The patch of cytidine deaminase covered by this nanobody consisted of an alanine-rich stretch of helix, the loop after it with a tryptophan, prolines and a glutamate, and a neighbouring loop bearing a proline and a lysine. Nothing here was made or assayed, so all structures and binding effects are computational predictions.

Target sequence: MHPEDWQALHDRLLPEAIAAAASAWCPHSEFPVGAALLTADDRVIRGCNVENVSFGLTNCAERSALFSAISQGLAAGSFKGMLVYAPKVPVISPCGACRQVMLELMALDCPVICVGHDPAATRHWTVGKLLPGAFCEF

Starting nanobody: QVQLVESGGGLVQPGGSLRLSCVASGFTSSSYRMNWFRQAPGKEREFVAGVFSKDDFKYYADSVKGRFTVSRDDAKNTVYLQMNSLKPEDTGVYYCKRIDYKYRIQLWGQGTQVTVSS

Residues are numbered sequentially along each chain, without an antibody numbering scheme. Each variant was built on the baseline, the best design up to that point and initially the starting nanobody, and compared with it.

The first variant had tyrosine in place of Arg104, a CDR3 residue that only grazed the target's Trp25. Predicted affinity stayed about level, and the mutation was not kept. The tyrosine settled against Trp25, but the binder's Ile99 lost contact with the target's Ser23, so one change may have offset the other.

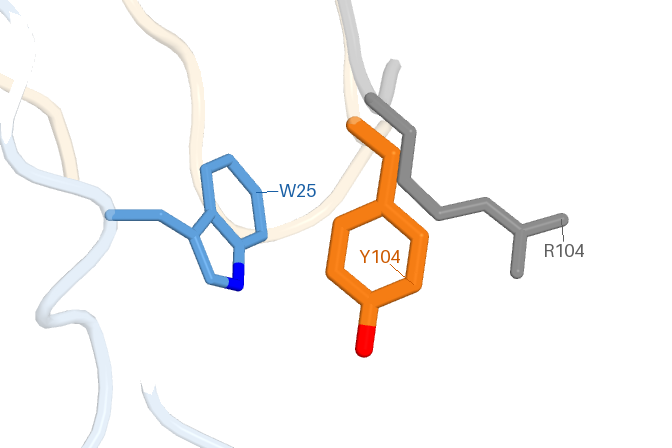
Tyrosine in place of Arg104 beside Trp25, with the old side chain gray, the new one orange and target residues blue. Each close-up shows one of several predicted models, with close polar atoms joined by dashes; the discussion ignores those that don't recur across predictions.

In CDR2, leucine was tried in place of Lys54, which lay against the target's Glu30. The modelled interaction got much weaker. No reliable binding arrangement emerged, so there were no new contacts to read, but a positive side chain probably suited this acidic neighbour better than a hydrocarbon did.

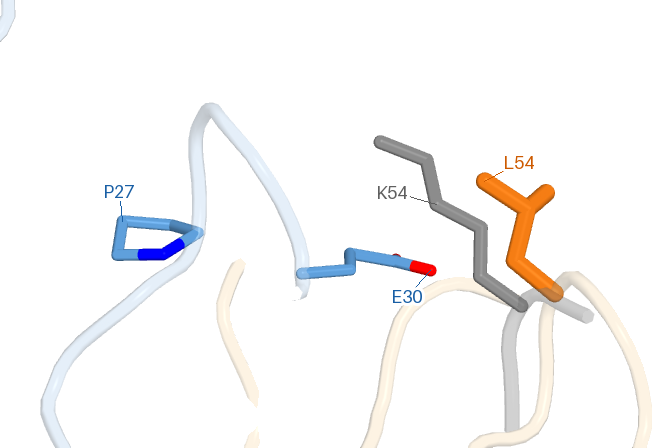
Leucine in place of Lys54, with the target's Pro27 and Glu30.

Next came aspartate in place of Phe57, a CDR2 ring resting on the target's Pro87 and Lys88. Predicted affinity fell, and the binder's position became uncertain. Although aspartate can pair with lysine, it presumably could not replace the broad nonpolar face that covered the proline and the lysine's carbon chain.

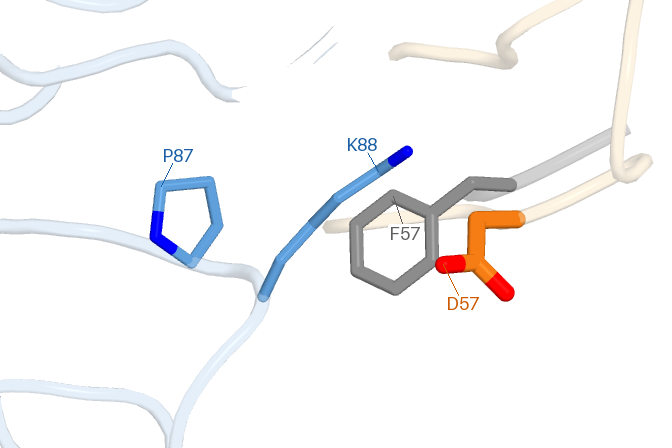
Aspartate in place of Phe57, with the target's Pro87 and Lys88.

Asp55, also in CDR2, formed a salt bridge with the target's Lys88 while sitting close to the like-charged Glu30. With asparagine in place of Asp55, predicted affinity dropped sharply, and the model could not place the binder reliably. Asparagine has nearly the same shape without the charge, which suggested that the attraction to Lys88 outweighed any repulsion from Glu30.

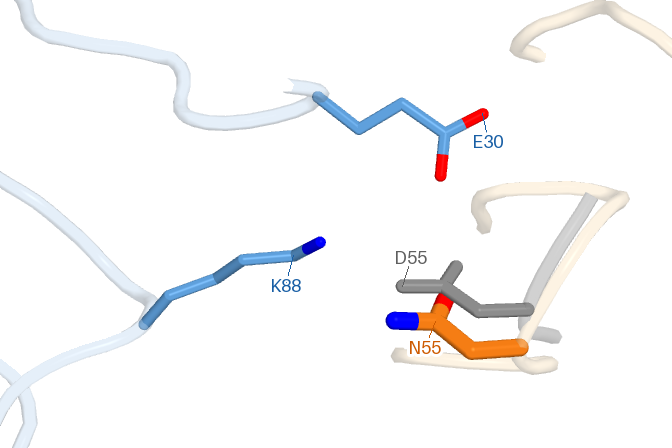
Asparagine in place of Asp55, with the target's Glu30 and Lys88.

Another CDR2 variant carried tyrosine in place of Phe52, whose ring touched the target's Glu30, Pro32 and Lys88. The modelled interaction weakened, leaving no dependable geometry to inspect. The only addition was a hydroxyl, which may have lacked room or a hydrogen-bonding partner there.

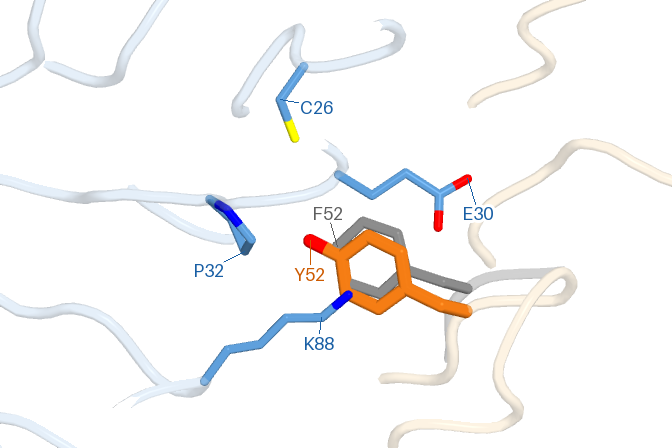
Tyrosine in place of Phe52, among the target's Cys26, Glu30, Pro32 and Lys88.

One variant combined isoleucine in place of Tyr59 with phenylalanine in place of Tyr101. Tyr59 in CDR2 leaned on the target's Pro87, and Tyr101 in CDR3 on its Trp25 and Pro27. Predicted affinity was essentially unchanged, and the baseline stood. The new residues kept those partners, probably because they still offered nonpolar surface. Elsewhere, the binder's Arg33 lost its hydrogen bond to the target's Ala21 backbone, and its Phe52 drew away from Glu30 and Lys88.

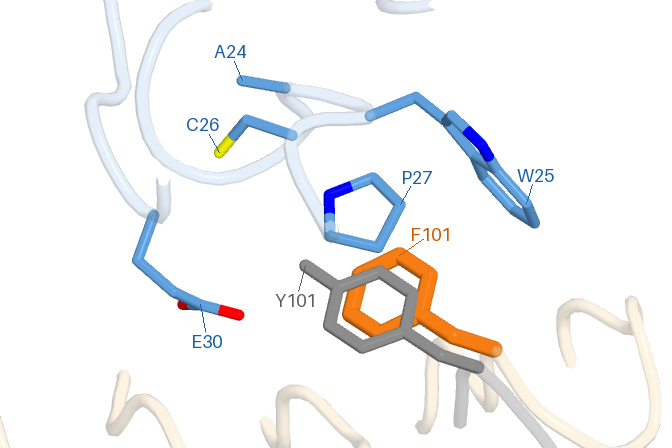
Phenylalanine in place of Tyr101, with the target's Trp25, Cys26 and Pro27.

Alanine in place of Asp55 removed the carboxylate that lay near the target's Glu30 and paired with its Lys88. The modelled interaction was far weaker, and no convincing complex formed. As with asparagine, the missing salt bridge was the likeliest cause.

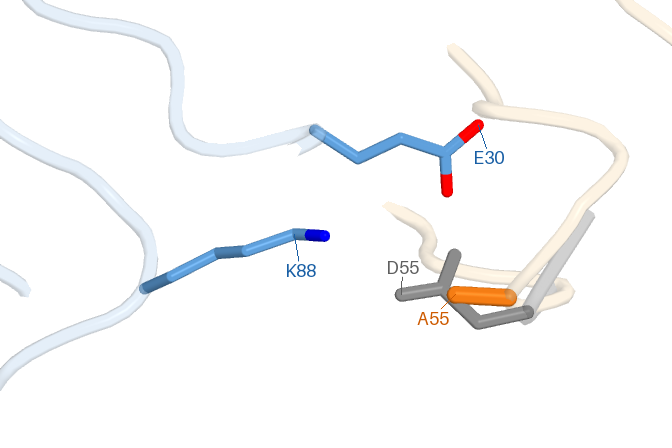
Alanine in place of Asp55, overlaid on the baseline's pose, with the target's Glu30 and Lys88.

Arginine in place of Tyr101 changed the CDR3 side chain lying over the target's Trp25 and Pro27. Predicted affinity declined, and the docking was unreliable. Arginine can stack on tryptophan, but a flexible, charged residue was probably a poor match for this nonpolar pair of rings.

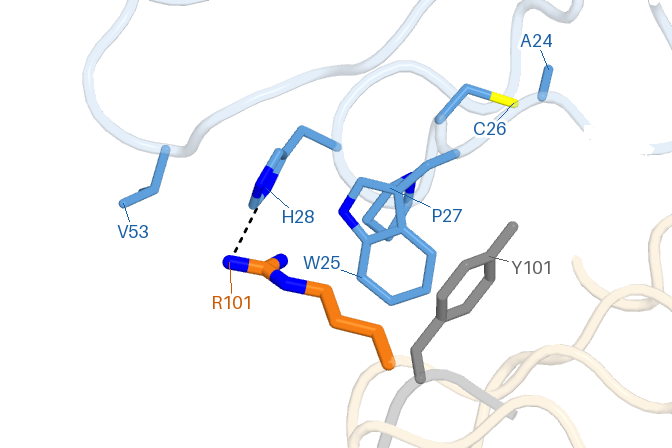
Arginine in place of Tyr101, near the target's Trp25, Pro27 and His28.

In CDR1, histidine went in place of Ser31, which had no consistent contact with the target. Predicted affinity rose, and this variant became the baseline. His31 rested on the target's Pro27 and hydrogen-bonded to Glu30. A ring with polar nitrogens could serve both neighbours, whereas serine had apparently been too short to reach them.

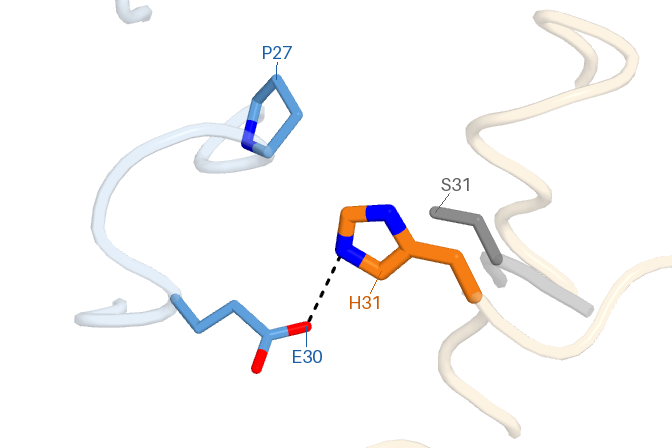
Histidine in place of Ser31, with the target's Pro27 and Glu30.

The next variant paired leucine in place of Tyr59 with serine in place of Tyr101, altering the contacts with the target's Pro87 and with its Trp25 and Pro27, respectively. The modelled interaction got weaker, and the binder had no well-defined position. Small, polar serine would have left the tryptophan and proline poorly covered, though its effect could not be separated from the leucine's.

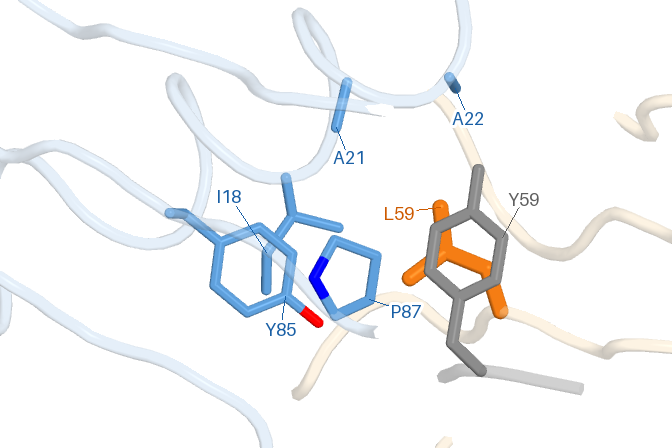
Leucine in place of Tyr59, near the target's Ile18, Tyr85 and Pro87.

Phenylalanine in place of Tyr101 was then tried alone, again at the contact with the target's Trp25 and Pro27. It made no real difference to predicted affinity and was not carried forward. The ring covered the same residues, implying that the tyrosine's hydroxyl contributed little.

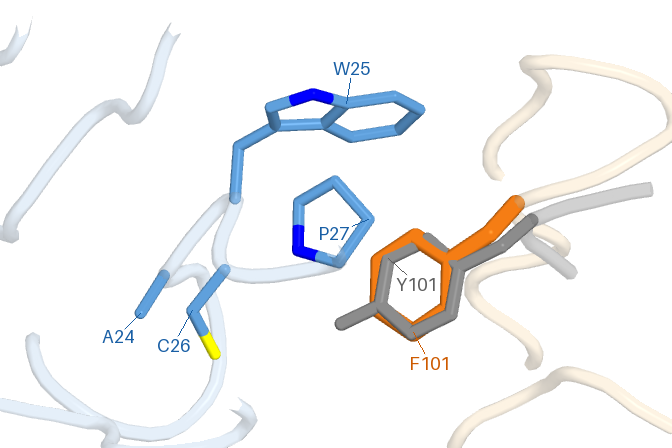
Phenylalanine in place of Tyr101, beside the target's Ala24, Trp25 and Pro27.

Arg33 in CDR1 hydrogen-bonded to the target's backbone at Ala21 and Ala24 and lay against Ala22. With phenylalanine in place of Arg33, the modelled interaction became much stronger, giving a new baseline. The ring contacted the target's Ala22 and Pro32. Around it, the binder's Asn35 traded a hydrogen bond to the Ala22 backbone for simple packing. In the framework, Phe37 reached the target's Ala19, Phe47 left Ala22, and Glu44 came near the target's like-charged Glu16. A plausible reading is that burying a ring on this largely nonpolar surface was worth more than hydrogen bonds that required stripping water from a charged arginine.

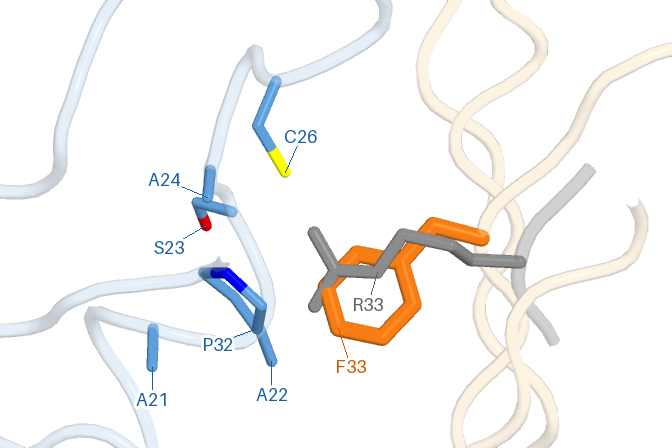
Phenylalanine in place of Arg33, with the target's Ala21, Ala22, Ala24 and Pro32.

Asparagine in place of Phe52 came together with glutamate in place of Lys54. Phe52 by then touched the target's Cys26, Glu30 and Pro32, while Lys54 lay on Glu30. Predicted affinity fell steeply, with no trustworthy model of the complex. Losing the ring and putting a negative charge beside Glu30 could each have hurt, and this variant could not distinguish them.

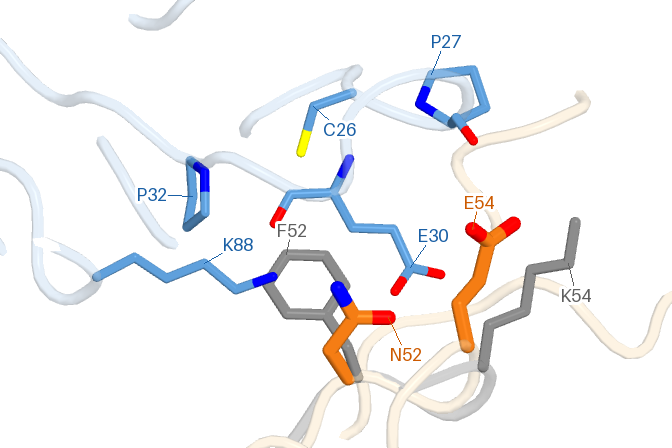
Asparagine in place of Phe52 and glutamate in place of Lys54, overlaid on the baseline's pose, with the target's Glu30 and Pro32.

Back in CDR1, tyrosine was put in place of Asn35, which sat against the target's Ala22. The modelled interaction strengthened, and the mutation joined the baseline. Tyr35 also contacted Ala22, while the binder's Phe33 shifted from Ala22 and Pro32 to Cys26 and Glu30, and its Phe52 left Cys26. Lys97 in CDR3 gained a hydrogen bond to the Ala22 backbone. The larger ring probably filled the space over the small alanine better and reseated its neighbours.

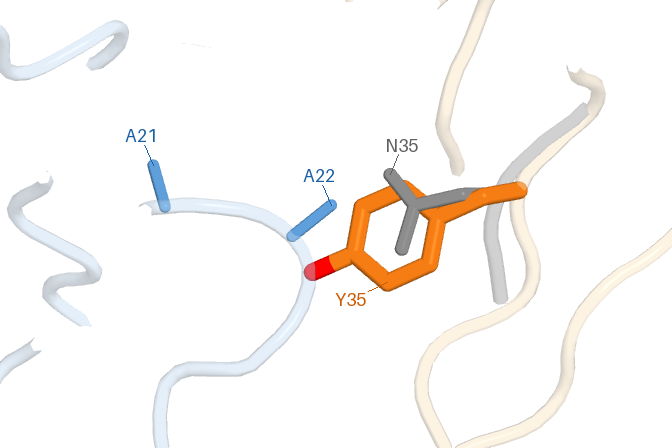
Tyrosine in place of Asn35, with the target's Ala21 and Ala22.

Arginine in place of Asp55 reversed the charge that sat close to the target's Glu30 and bridged to its Lys88. A large fall in predicted affinity followed, and the binding arrangement was unresolved. Any attraction to Glu30 apparently failed to repay losing the salt bridge and facing Lys88 with a like charge.

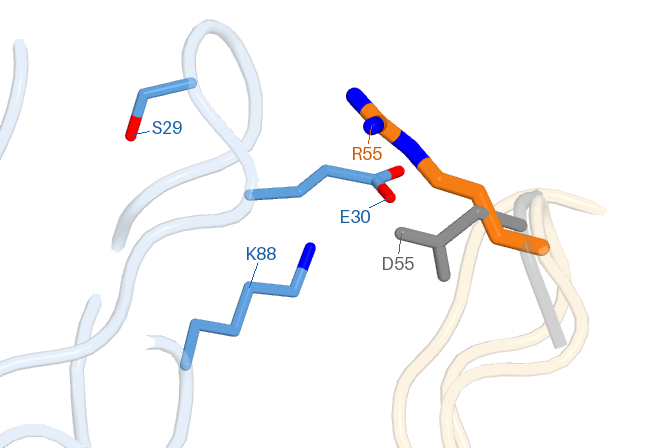
Arginine in place of Asp55, overlaid on the baseline's pose, with the target's Ser29, Glu30 and Lys88.

Another variant had glutamate in place of Tyr35, which covered the target's Ala22, and methionine in place of Phe57, which covered Pro87 and Lys88. The modelled interaction weakened greatly, and the binder could not be positioned with confidence. A charge against alanine seemed unfavorable, and flexible methionine may have been a poor substitute for a flat ring, but neither mutation was tested alone.

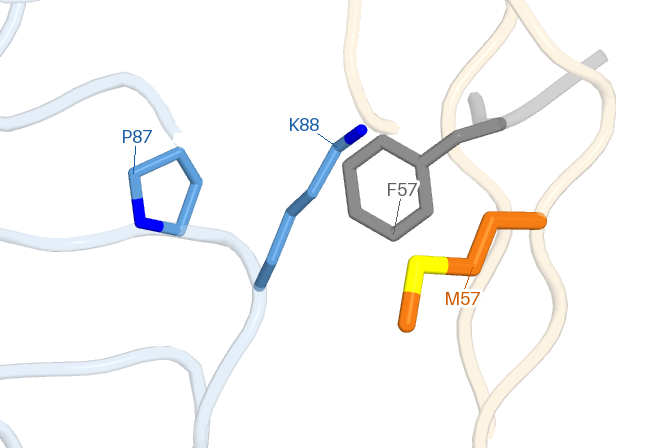
Methionine in place of Phe57, with the target's Pro87 and Lys88.

Phenylalanine was tried in place of Tyr59, which now touched the target's Tyr85 as well as Pro87. Predicted affinity went down a long way. Phe59 kept Pro87 but lost Tyr85. That hardly explained so large a fall, particularly as isoleucine, which also lacks the hydroxyl, had been tolerated in an earlier double variant.

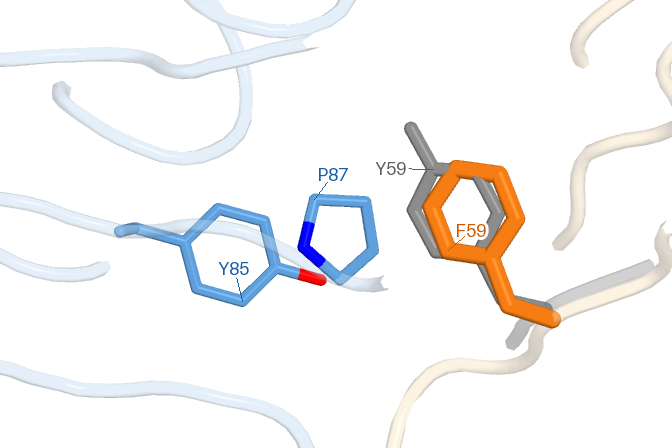
Phenylalanine in place of Tyr59, with the target's Tyr85 and Pro87.

Arginine in place of Lys54 was combined with valine in place of Tyr101. Lys54 lay against the target's Glu30, while Tyr101 now covered Trp25, Cys26 and Pro27 and hydrogen-bonded to the backbone at Ala24 and Cys26. Predicted affinity rose, and both mutations were kept. Arg54 only brushed Pro27 and Glu30, and Val101 retained Trp25 and Pro27 without the hydrogen bonds. The binder's Phe33 gained Pro27, and its Gln106 lost a hydrogen bond to the target's Ser23 backbone. Preserving a positive charge at 54 and a nonpolar surface at 101 fitted the earlier results, but the contacts did not explain the gain, and neither mutation could be credited alone.

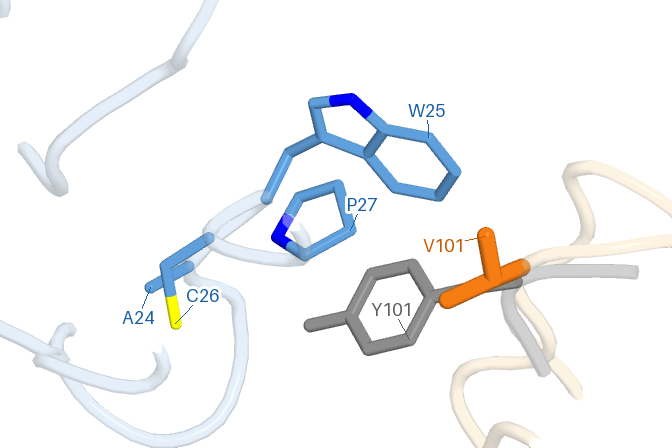
Valine in place of Tyr101, with the target's Ala24, Trp25, Cys26 and Pro27.

That variant was the best overall, carrying His31, Phe33, Tyr35, Arg54 and Val101. Its modelled interaction was far stronger than the starting nanobody's, and its interface was predicted with confidence.

Final nanobody: QVQLVESGGGLVQPGGSLRLSCVASGFTSSHYFMYWFRQAPGKEREFVAGVFSRDDFKYYADSVKGRFTVSRDDAKNTVYLQMNSLKPEDTGVYYCKRIDVKYRIQLWGQGTQVTVSS

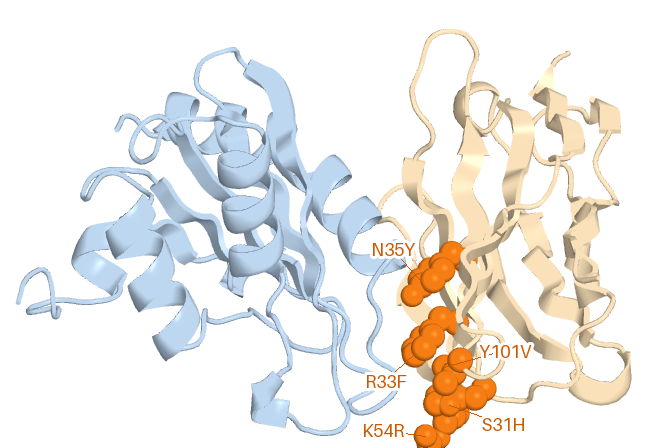
The final complex, with the target pale blue, the binder pale orange and side chains that differ from the start as orange spheres.

For this target, the predictions favored nonpolar cover with a few well-placed polar groups. In CDR1, that meant histidine at 31 reaching the target's Pro27 and Glu30, phenylalanine at 33 over that same loop, and tyrosine at 35 on Ala22. In CDR2, they favored phenylalanines at 52 and 57 around the target's Pro32, Pro87 and Lys88, tyrosine at 59, a positive residue at 54 near Glu30, and especially aspartate at 55 paired with Lys88. In CDR3, position 101 suited an aromatic or nonpolar side chain against Trp25 and Pro27. The binder's Phe37, Phe47, Lys97, Ile99 and Gln106 held the target's helix but were never varied.

The predictions argued against neutralizing or reversing the charge at 55, removing it at 54, and putting aspartate at 57 or arginine at 101. They also advised against assuming that tyrosine and phenylalanine are interchangeable: that swap was neutral at 101, but lowered predicted affinity at 52 and, sharply, at 59.